Scientist: A methionine on one strand of the target sits in the middle of this site, with a binder strand running alongside it. The target is CarD, an RNA polymerase-binding transcription factor from Bacillota, and the design is a 66-residue minibinder.

The target sequence is: MFNIGDKICYPMHGVGVVEAIKEQQVLGETARYYVLRFIIGKMTAMVPVNNAEQVGLRHVIPREECERVVKYMSQPSCQESENWNQRYRENLEKLRNGDVYGVADVVKCLNKRESDRGLSAGERKMLATARQVLLAELAASSGEDPQKYMNLVGA

The starting binder is: SFFNFEHLGITEEIVRKAVEEALGVELDEEELEEAISFVIYFLPKKVVVLLLEFDGKKKQAEIKLN

A model of the two together, with the target as the first chain:
């Protein structure tokens, strides 16, 4: 269960702060929702309290883990499938899972591919999403200005 | 810029059509972004619901996932 003021990672979407917990009628049903204000971008989202785990919401990593992720980003990228479709699906699954090291792997691999060969339109959008999500979590975890991590994520 | 739903198979054009149908008007890009107050992701029902506020009206638009 999350509290007002908690920093929450929402897979694929970034980091939001729990601004409120409200009842809202949606599609004829009244339920309780977390109101999340995203720290990067201008969007506010509502997530049903009863579905938060299913959506994959989790607390942002603690500051000491942020330092480990920064070090991890400096390590070489891991191997990828040679099959474009399998590679794309594996990366998409890592983003859907929302694990910070999975997201970091996607950023590392697509950064390298962009440098070596260039990306498809779908891969460019995936990289942009992955960069933004990783950037948001590192900034939220450390309490630093997102600008500090721009070079690290390749933005 | 909109909340990115492309990983769910929802394009900006799908979002626009759902919003304009719910509001009954055509919107430019700025109006479209301003009309969307909240985005609700309903995993059990496989839908995204947009809470809309435009010209004093409050509406909901539903986008079903594959």
């Amino acid at each position: 269960m999350f509290n007002i003021g908690d920093k929450i990672c929402y897979p694929m979407h970034g980091v939001g702060v729990v601004e409120a917990i409200k009842e809202q009628q949606v599609l004829g049903e009244t339920a309780r929702y977390y109101v999340l204000r995203f720290i990067i971008g201008k969007m506010t989202a509502m997530v049903p309290v009863n579905n938060a785990e299913q959506v994959g919401l989790r607390h942002v990593i603690p500051r000491e883990e942020c330092e480990r992720v920064v070090k991890y980003m400096s390590q070489p990228s891991c191997q990828e499938s040679e099959n474009w479709n399998q590679r794309y699906r594996e990366n998409l699954e890592k983003l859907r899972n929302g694990d910070v090291y999975g997201v970091a792997d996607v950023v590392k691999c697509l950064n390298k591919r962009e440098s070596d060969r260039g990306l498809s339109a779908g891969e460019r959008k995936m990289l942009a999403t992955a960069r933004q999500v990783l950037l948001a979590e590192l900034a939220a975890s450390s309490g630093e200005d997102p600008q500090k991590y721009m070079n690290l994520v390749g933005a | 810029s909109f909340f990115n739903f492309e990983h769910l198979g929802i394009t900006e054009e799908i979002v626009r059509k759902a919003v304009e149908e719910a509001l009954g008007v055509e919107l430019d890009e700025e109006e479209l972004e301003e009309a969307i107050s909240f985005v609700i992701y309903f995993l059990p029902k496989k839908v995204v619901v947009l809470l809309l506020e435009f010209d004093g009206k409050k509406k909901q638009a539903e986008i079903k996932l594959n």

How do they fit together?

Colleague: That methionine is Met46. The binder's first strand forms backbone hydrogen bonds with it and with target Thr44. Two more binder strands cover target Gln24 to Leu27, and the binder's N-terminal loop lies over target Met12 and His13. All the structures and outcomes here are predictions, with no affinity measurements behind them. Each variant is built on the best design so far, the reference, and compared with it.

Scientist: What does Phe38Ala do in the binder's first strand?

Colleague: It is expected to help, and becomes the reference. Phenylalanine rests against target Thr44 and Met46, and alanine keeps both contacts. The ring may be more bulk than this spot needs, though the contacts alone don't explain the gain.

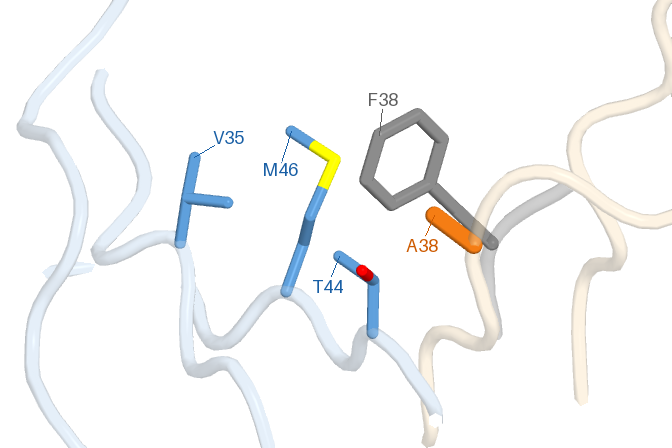
Phe38Ala is shown with the old side chain in gray, the new one in orange, and target Val35, Thr44 and Met46 in blue. Each close-up shows one of several predicted models, with close polar atoms joined by dashes; the discussion ignores those that don't recur across predictions.

Scientist: And Leu51Lys, in the second strand?

Colleague: That comes out far behind in the prediction, so leucine stays. It lies against target Gln24 and Met46, whereas the lysine variant cannot be placed reliably on the target. A charge is probably hard to accommodate beside the nonpolar methionine.

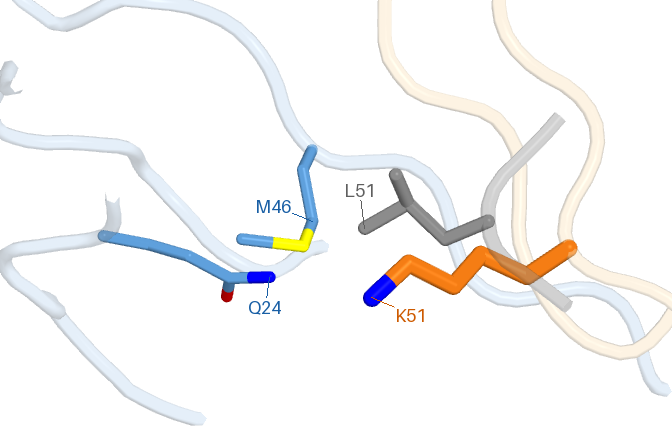
Leu51Lys appears with target Gln24 and Met46.

Scientist: What about Lys45Val, in the loop between those strands?

Colleague: The prediction is about level, and the reference stands. Lysine only grazes target Glu29, and valine has no lasting partner. Binder Tyr41 gains contact with target His13, to no clear benefit.

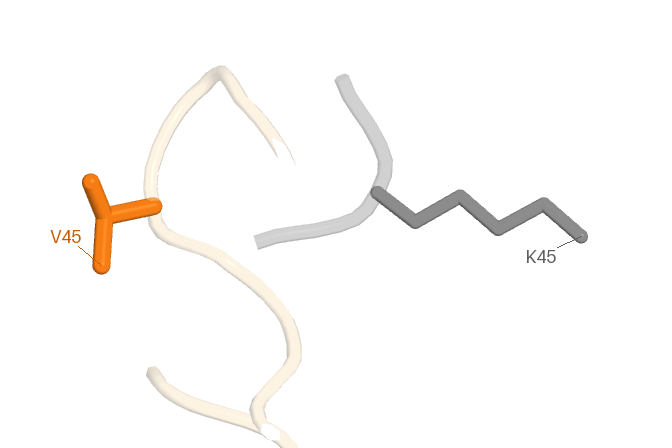
Lys45Val is shown with the old binder laid onto the new pose and no target residue near enough to draw.

Scientist: How does Gln60Met fare in the third strand?

Colleague: It is expected to hurt badly and is dropped. Glutamine hydrogen-bonds to the backbone of target Gln25 and Leu27. Methionine has similar reach but lacks the amide, which may be why no dependable complex emerges.

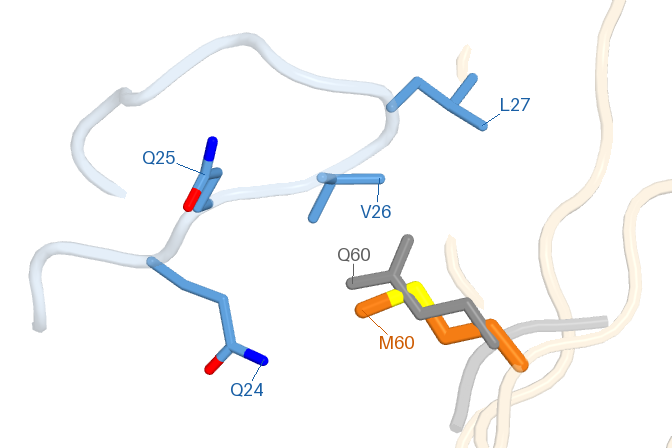
Gln60Met is drawn beside target Gln24, Gln25, Val26 and Leu27.

Scientist: And Gln60Thr?

Colleague: This also falls far behind in the prediction, so glutamine remains. The binder's placement again becomes uncertain. Threonine is polar, but probably too short to make glutamine's bonds to the target backbone.

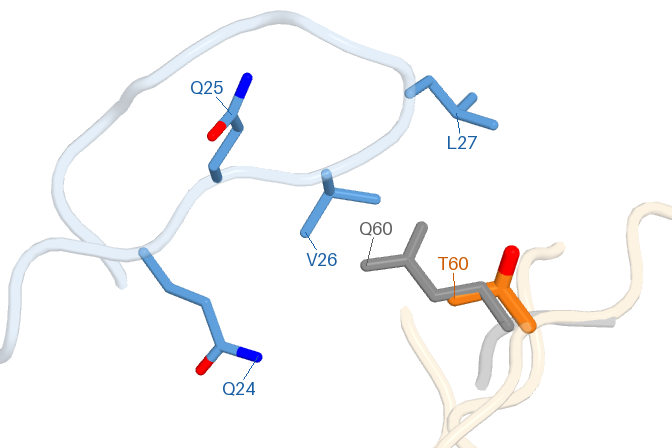
Gln60Thr is shown with target Gln24, Gln25, Val26 and Leu27.

Scientist: Back in the second strand, what happens with Leu51Phe?

Colleague: The mutation is expected to hurt greatly and is set aside. Leucine's fit against target Gln24 and Met46 gives way to an unresolved arrangement. Taken with lysine, this suggests that the position is selective about size and shape as well as polarity.

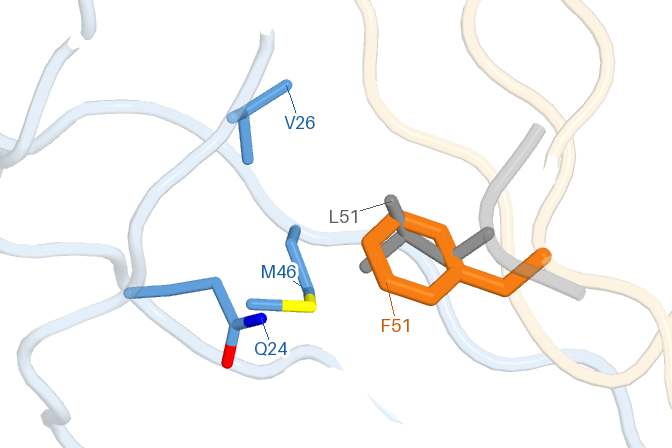
Leu51Phe appears among target Gln24, Val26 and Met46.

Scientist: What does Val39Ala do in the first strand?

Colleague: It makes little predicted difference, and valine stays. Either residue hydrogen-bonds to target Thr44 and Met46, backbone to backbone, which probably explains why the side chain can shrink.

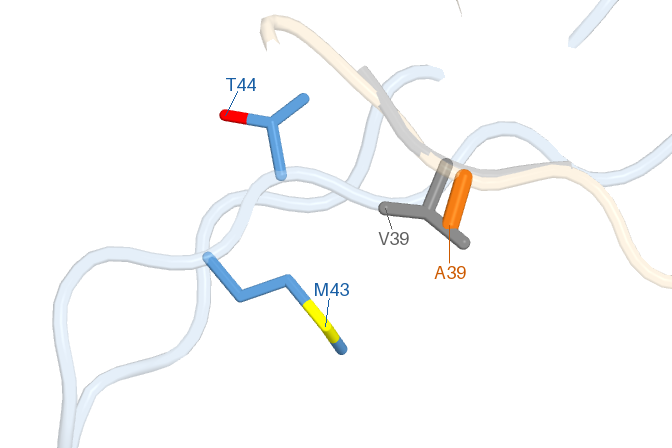
Val39Ala is drawn with target Met43 and Thr44.

Scientist: And Leu43Pro, just after that strand?

Colleague: It comes out far ahead in the prediction, making Phe38Ala/Leu43Pro the reference. Both residues touch target Val55, so the contacts don't account for it. Proline restricts the backbone and may hold the loop in a suitable shape.

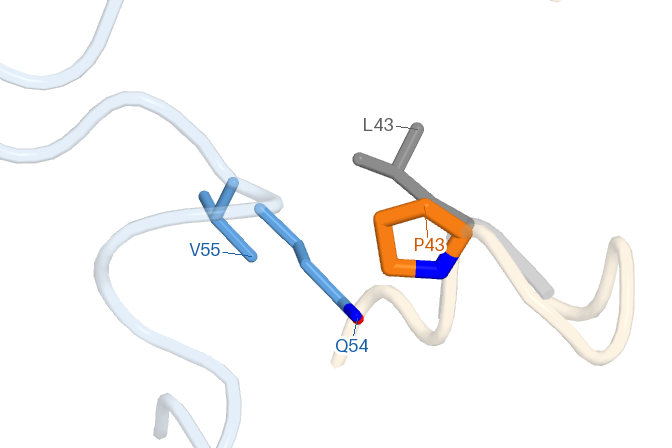
Leu43Pro is shown beside target Gln54 and Val55.

Scientist: What about Ser37Gln, at the start of the first strand?

Colleague: The predicted result is essentially unchanged, so serine stays. Both residues merely brush target Thr44, and the longer side chain finds no new partner.

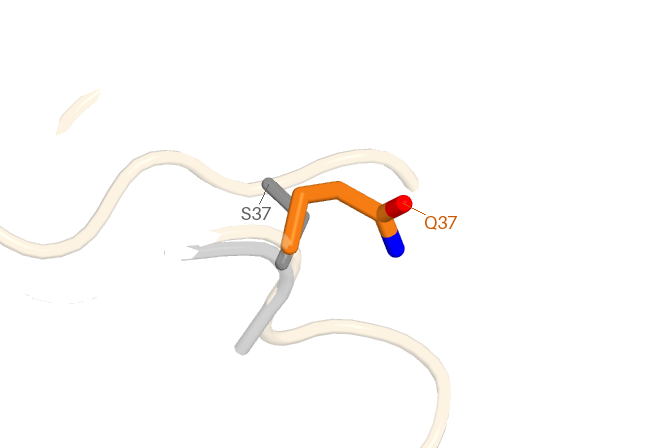
Ser37Gln appears with no target residue close enough to draw.

Scientist: Farther along that strand, how does Tyr41Leu do?

Colleague: It roughly ties in the prediction and isn't kept. Tyrosine lightly touches target Tyr10, Met46, Pro48 and Val55. Leucine settles against target Tyr10 and His13, but binder Pro43 loses target Val55, so gain and loss may cancel.

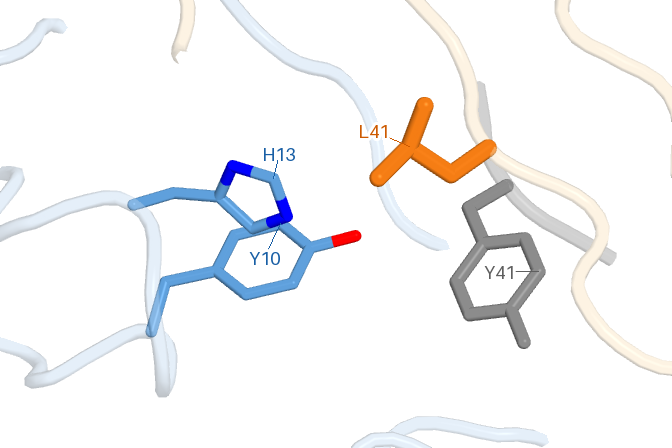
Tyr41Leu is drawn with target Tyr10 and His13.

Scientist: And Pro44Glu, in the following loop?

Colleague: This is expected to help, and the reference becomes Phe38Ala/Leu43Pro/Pro44Glu. Proline skims target Gln54, while glutamate makes no persistent contact. Elsewhere, binder Asn4 gives up a hydrogen bond to target Thr129, bonds to the backbone of target His13 and Ile40, and meets target Phe38. Binder Phe3 loses target His13 and Phe38. Any benefit therefore looks indirect, perhaps arising from the rearranged N-terminal loop.

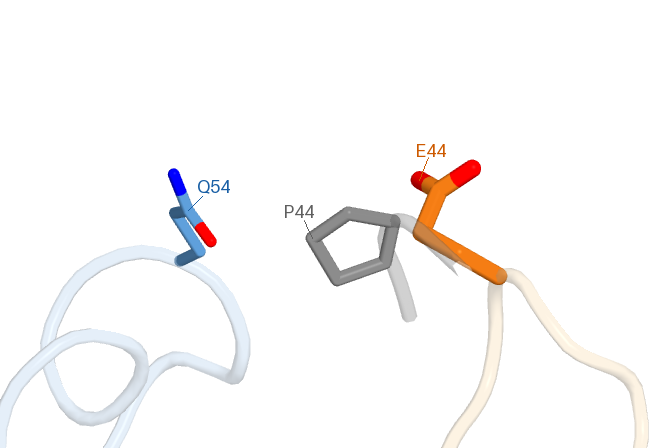
Pro44Glu is shown near target Gln54.

Scientist: What does Ile36Val do, just before the first strand?

Colleague: It is expected neither to help nor to hurt, and isoleucine remains. The shorter side chain loses a faint contact with target Met43, while binder Asn4 picks up contact with that methionine.

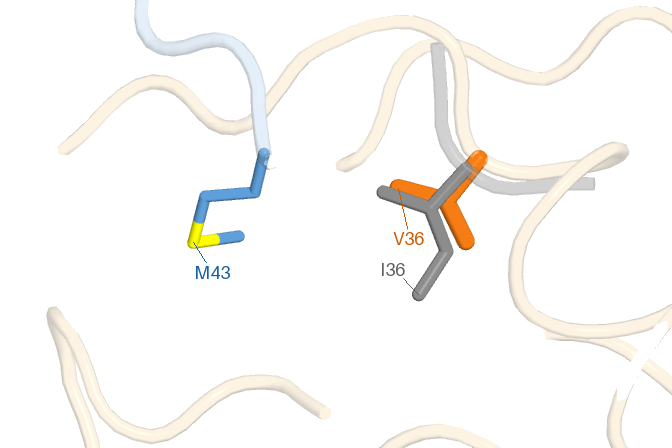
Ile36Val appears beside target Met43.

Scientist: How about Lys45Trp?

Colleague: The prediction hardly moves, so lysine stays. In this reference it grazes target Leu27. Tryptophan finds no stable contact, and binder Phe42 loses its hold on that leucine. As with valine, a hydrophobic side chain seems to have nothing to settle on here.

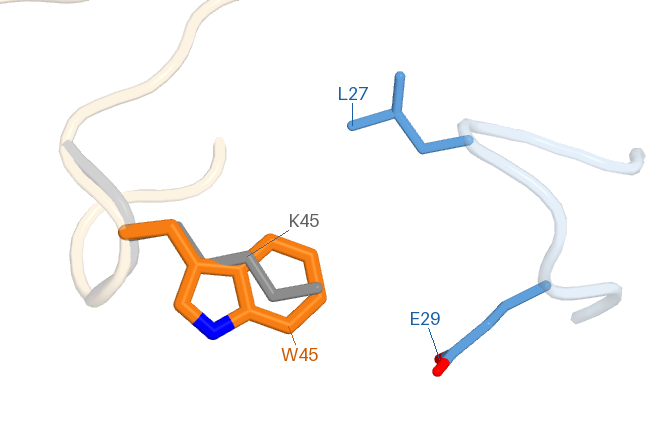
Lys45Trp is drawn with target Leu27 and Glu29.

Scientist: And Leu51Ile?

Colleague: That comes out about even in the prediction, and leucine is retained. Isoleucine trades leucine's contacts with target Gln24 and Met46 for light ones with Val26 and Met46, while binder Ala38 gains target Thr44. An aliphatic residue of the same size seems acceptable where lysine and phenylalanine are not.

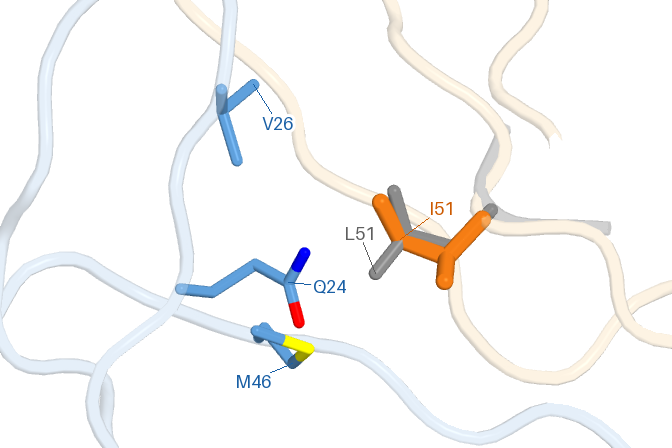
Leu51Ile is shown among target Gln24, Val26 and Met46.

Scientist: What happens with Glu62Gln in the third strand?

Colleague: No real change is predicted, and glutamate stays. Both lie against target Leu27, suggesting that this contact doesn't depend on charge.

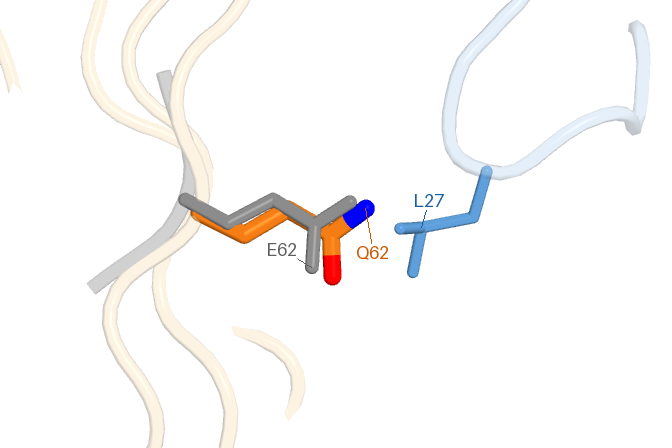
Glu62Gln appears with target Leu27.

Scientist: And Ile40Tyr, in the middle of the binder's first strand?

Colleague: It lands far behind in the prediction and is discarded. Isoleucine nestles among target Val26, Tyr33 and Met46. Tyrosine instead meets Thr44 and Met46, and the binder shifts. Binder Asn4 loses its hydrogen bonds to target His13, touching target Ile40 and bonding through its backbone to target Gln132. Binder Phe2 leaves target Met43, and binder Phe5 reaches target Gly41. The larger ring probably cannot fit where isoleucine does.

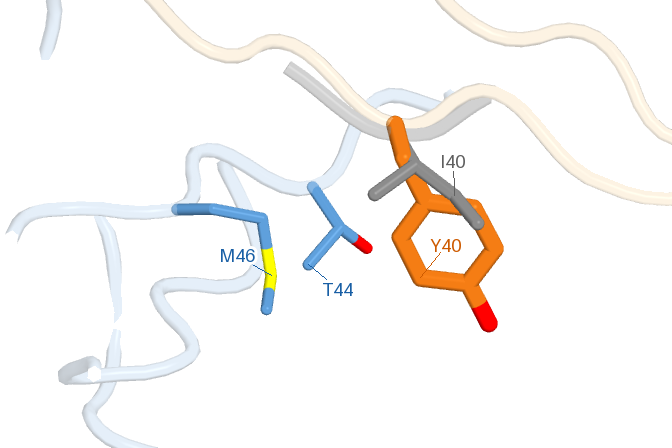
Ile40Tyr is shown with target Thr44 and Met46, with the old binder laid onto the new pose.

Scientist: What about Leu8Val in the N-terminal loop?

Colleague: Its predicted effect is neutral, so leucine stays. Either side chain only skims target His13, leaving little contact to lose.

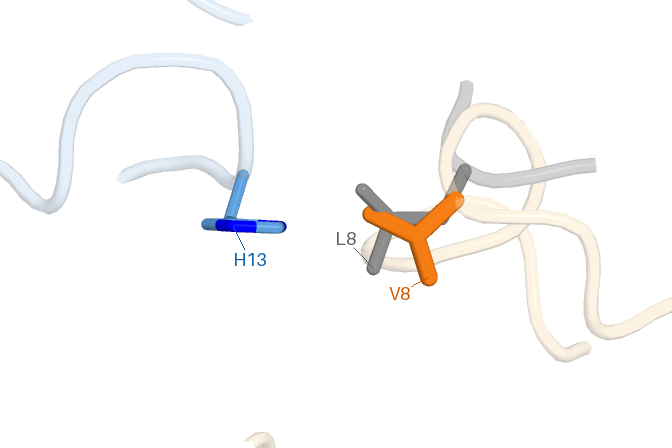
Leu8Val is drawn beside target His13.

Scientist: How does Phe42Asp fare at the end of the first strand?

Colleague: It is expected to hurt, and phenylalanine is kept. The ring covers target Val26 and Leu27, whereas aspartate just reaches target Pro48 and Asn51. The binder moves, bringing its Phe3 onto target His13, Phe38 and Ala45. Its Phe2 loses target Met43, and its Asn4 loses target Phe38 and a bond to the His13 backbone. A small charged group is probably poor cover for the nonpolar patch under the ring.

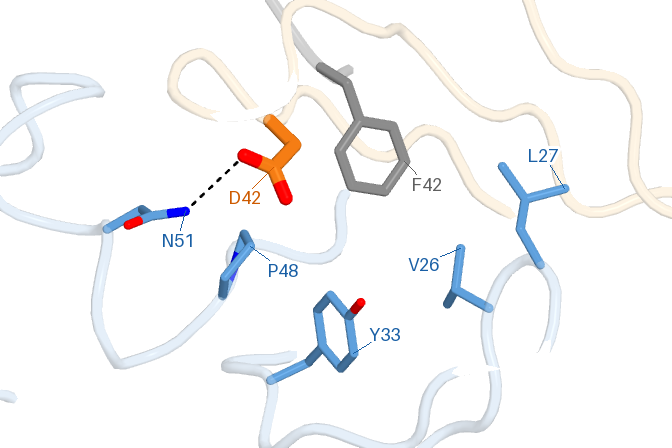
Phe42Asp appears with target Val26, Leu27, Tyr33, Pro48 and Asn51.

Scientist: Which design is best overall?

Colleague: Phe38Ala/Leu43Pro/Pro44Glu comes out far ahead of the start in the prediction, with a confidently modelled interface.

Its sequence is: SFFNFEHLGITEEIVRKAVEEALGVELDEEELEEAISAVIYFPEKKVVVLLLEFDGKKKQAEIKLN

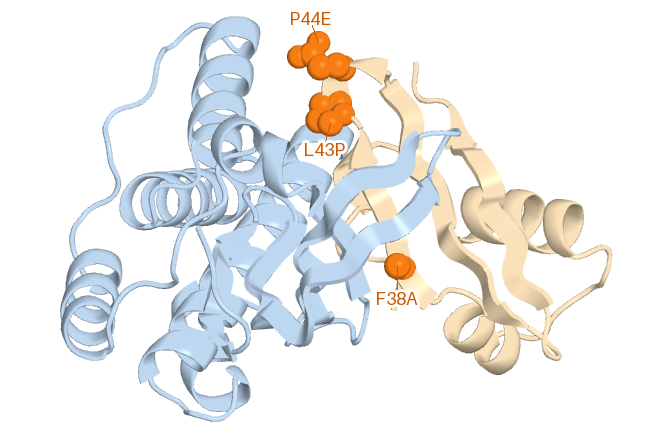
The whole final complex shows the target in pale blue and the binder in pale orange, with the side chains of Phe38Ala/Leu43Pro/Pro44Glu as orange spheres.

Scientist: So what does this target want from a binder?

Colleague: The predictions favor a strand paired through the backbone of binder position 39 with target Thr44 and Met46, surrounded by well-fitted nonpolar side chains. Binder Ile40 sits among target Val26, Tyr33 and Met46, binder Phe42 covers target Val26 and Leu27, and binder position 51 takes leucine or isoleucine. Amides reach the target backbone: binder Gln60 bonds to Gln25, and binder Asn4, which no variant tests directly, bonds to His13 and Ile40 of the target.

The predictions also favor a small alanine at binder position 38, proline at 43 and glutamate over proline at 44, possibly for reasons of shape. Binder positions 8, 36, 37, 39, 41, 45 and 62 tolerate the mutations tried without a clear gain. The changes to avoid in the binder are tyrosine at 40, lysine or phenylalanine at 51, methionine or threonine at 60 and, less severely, aspartate at 42.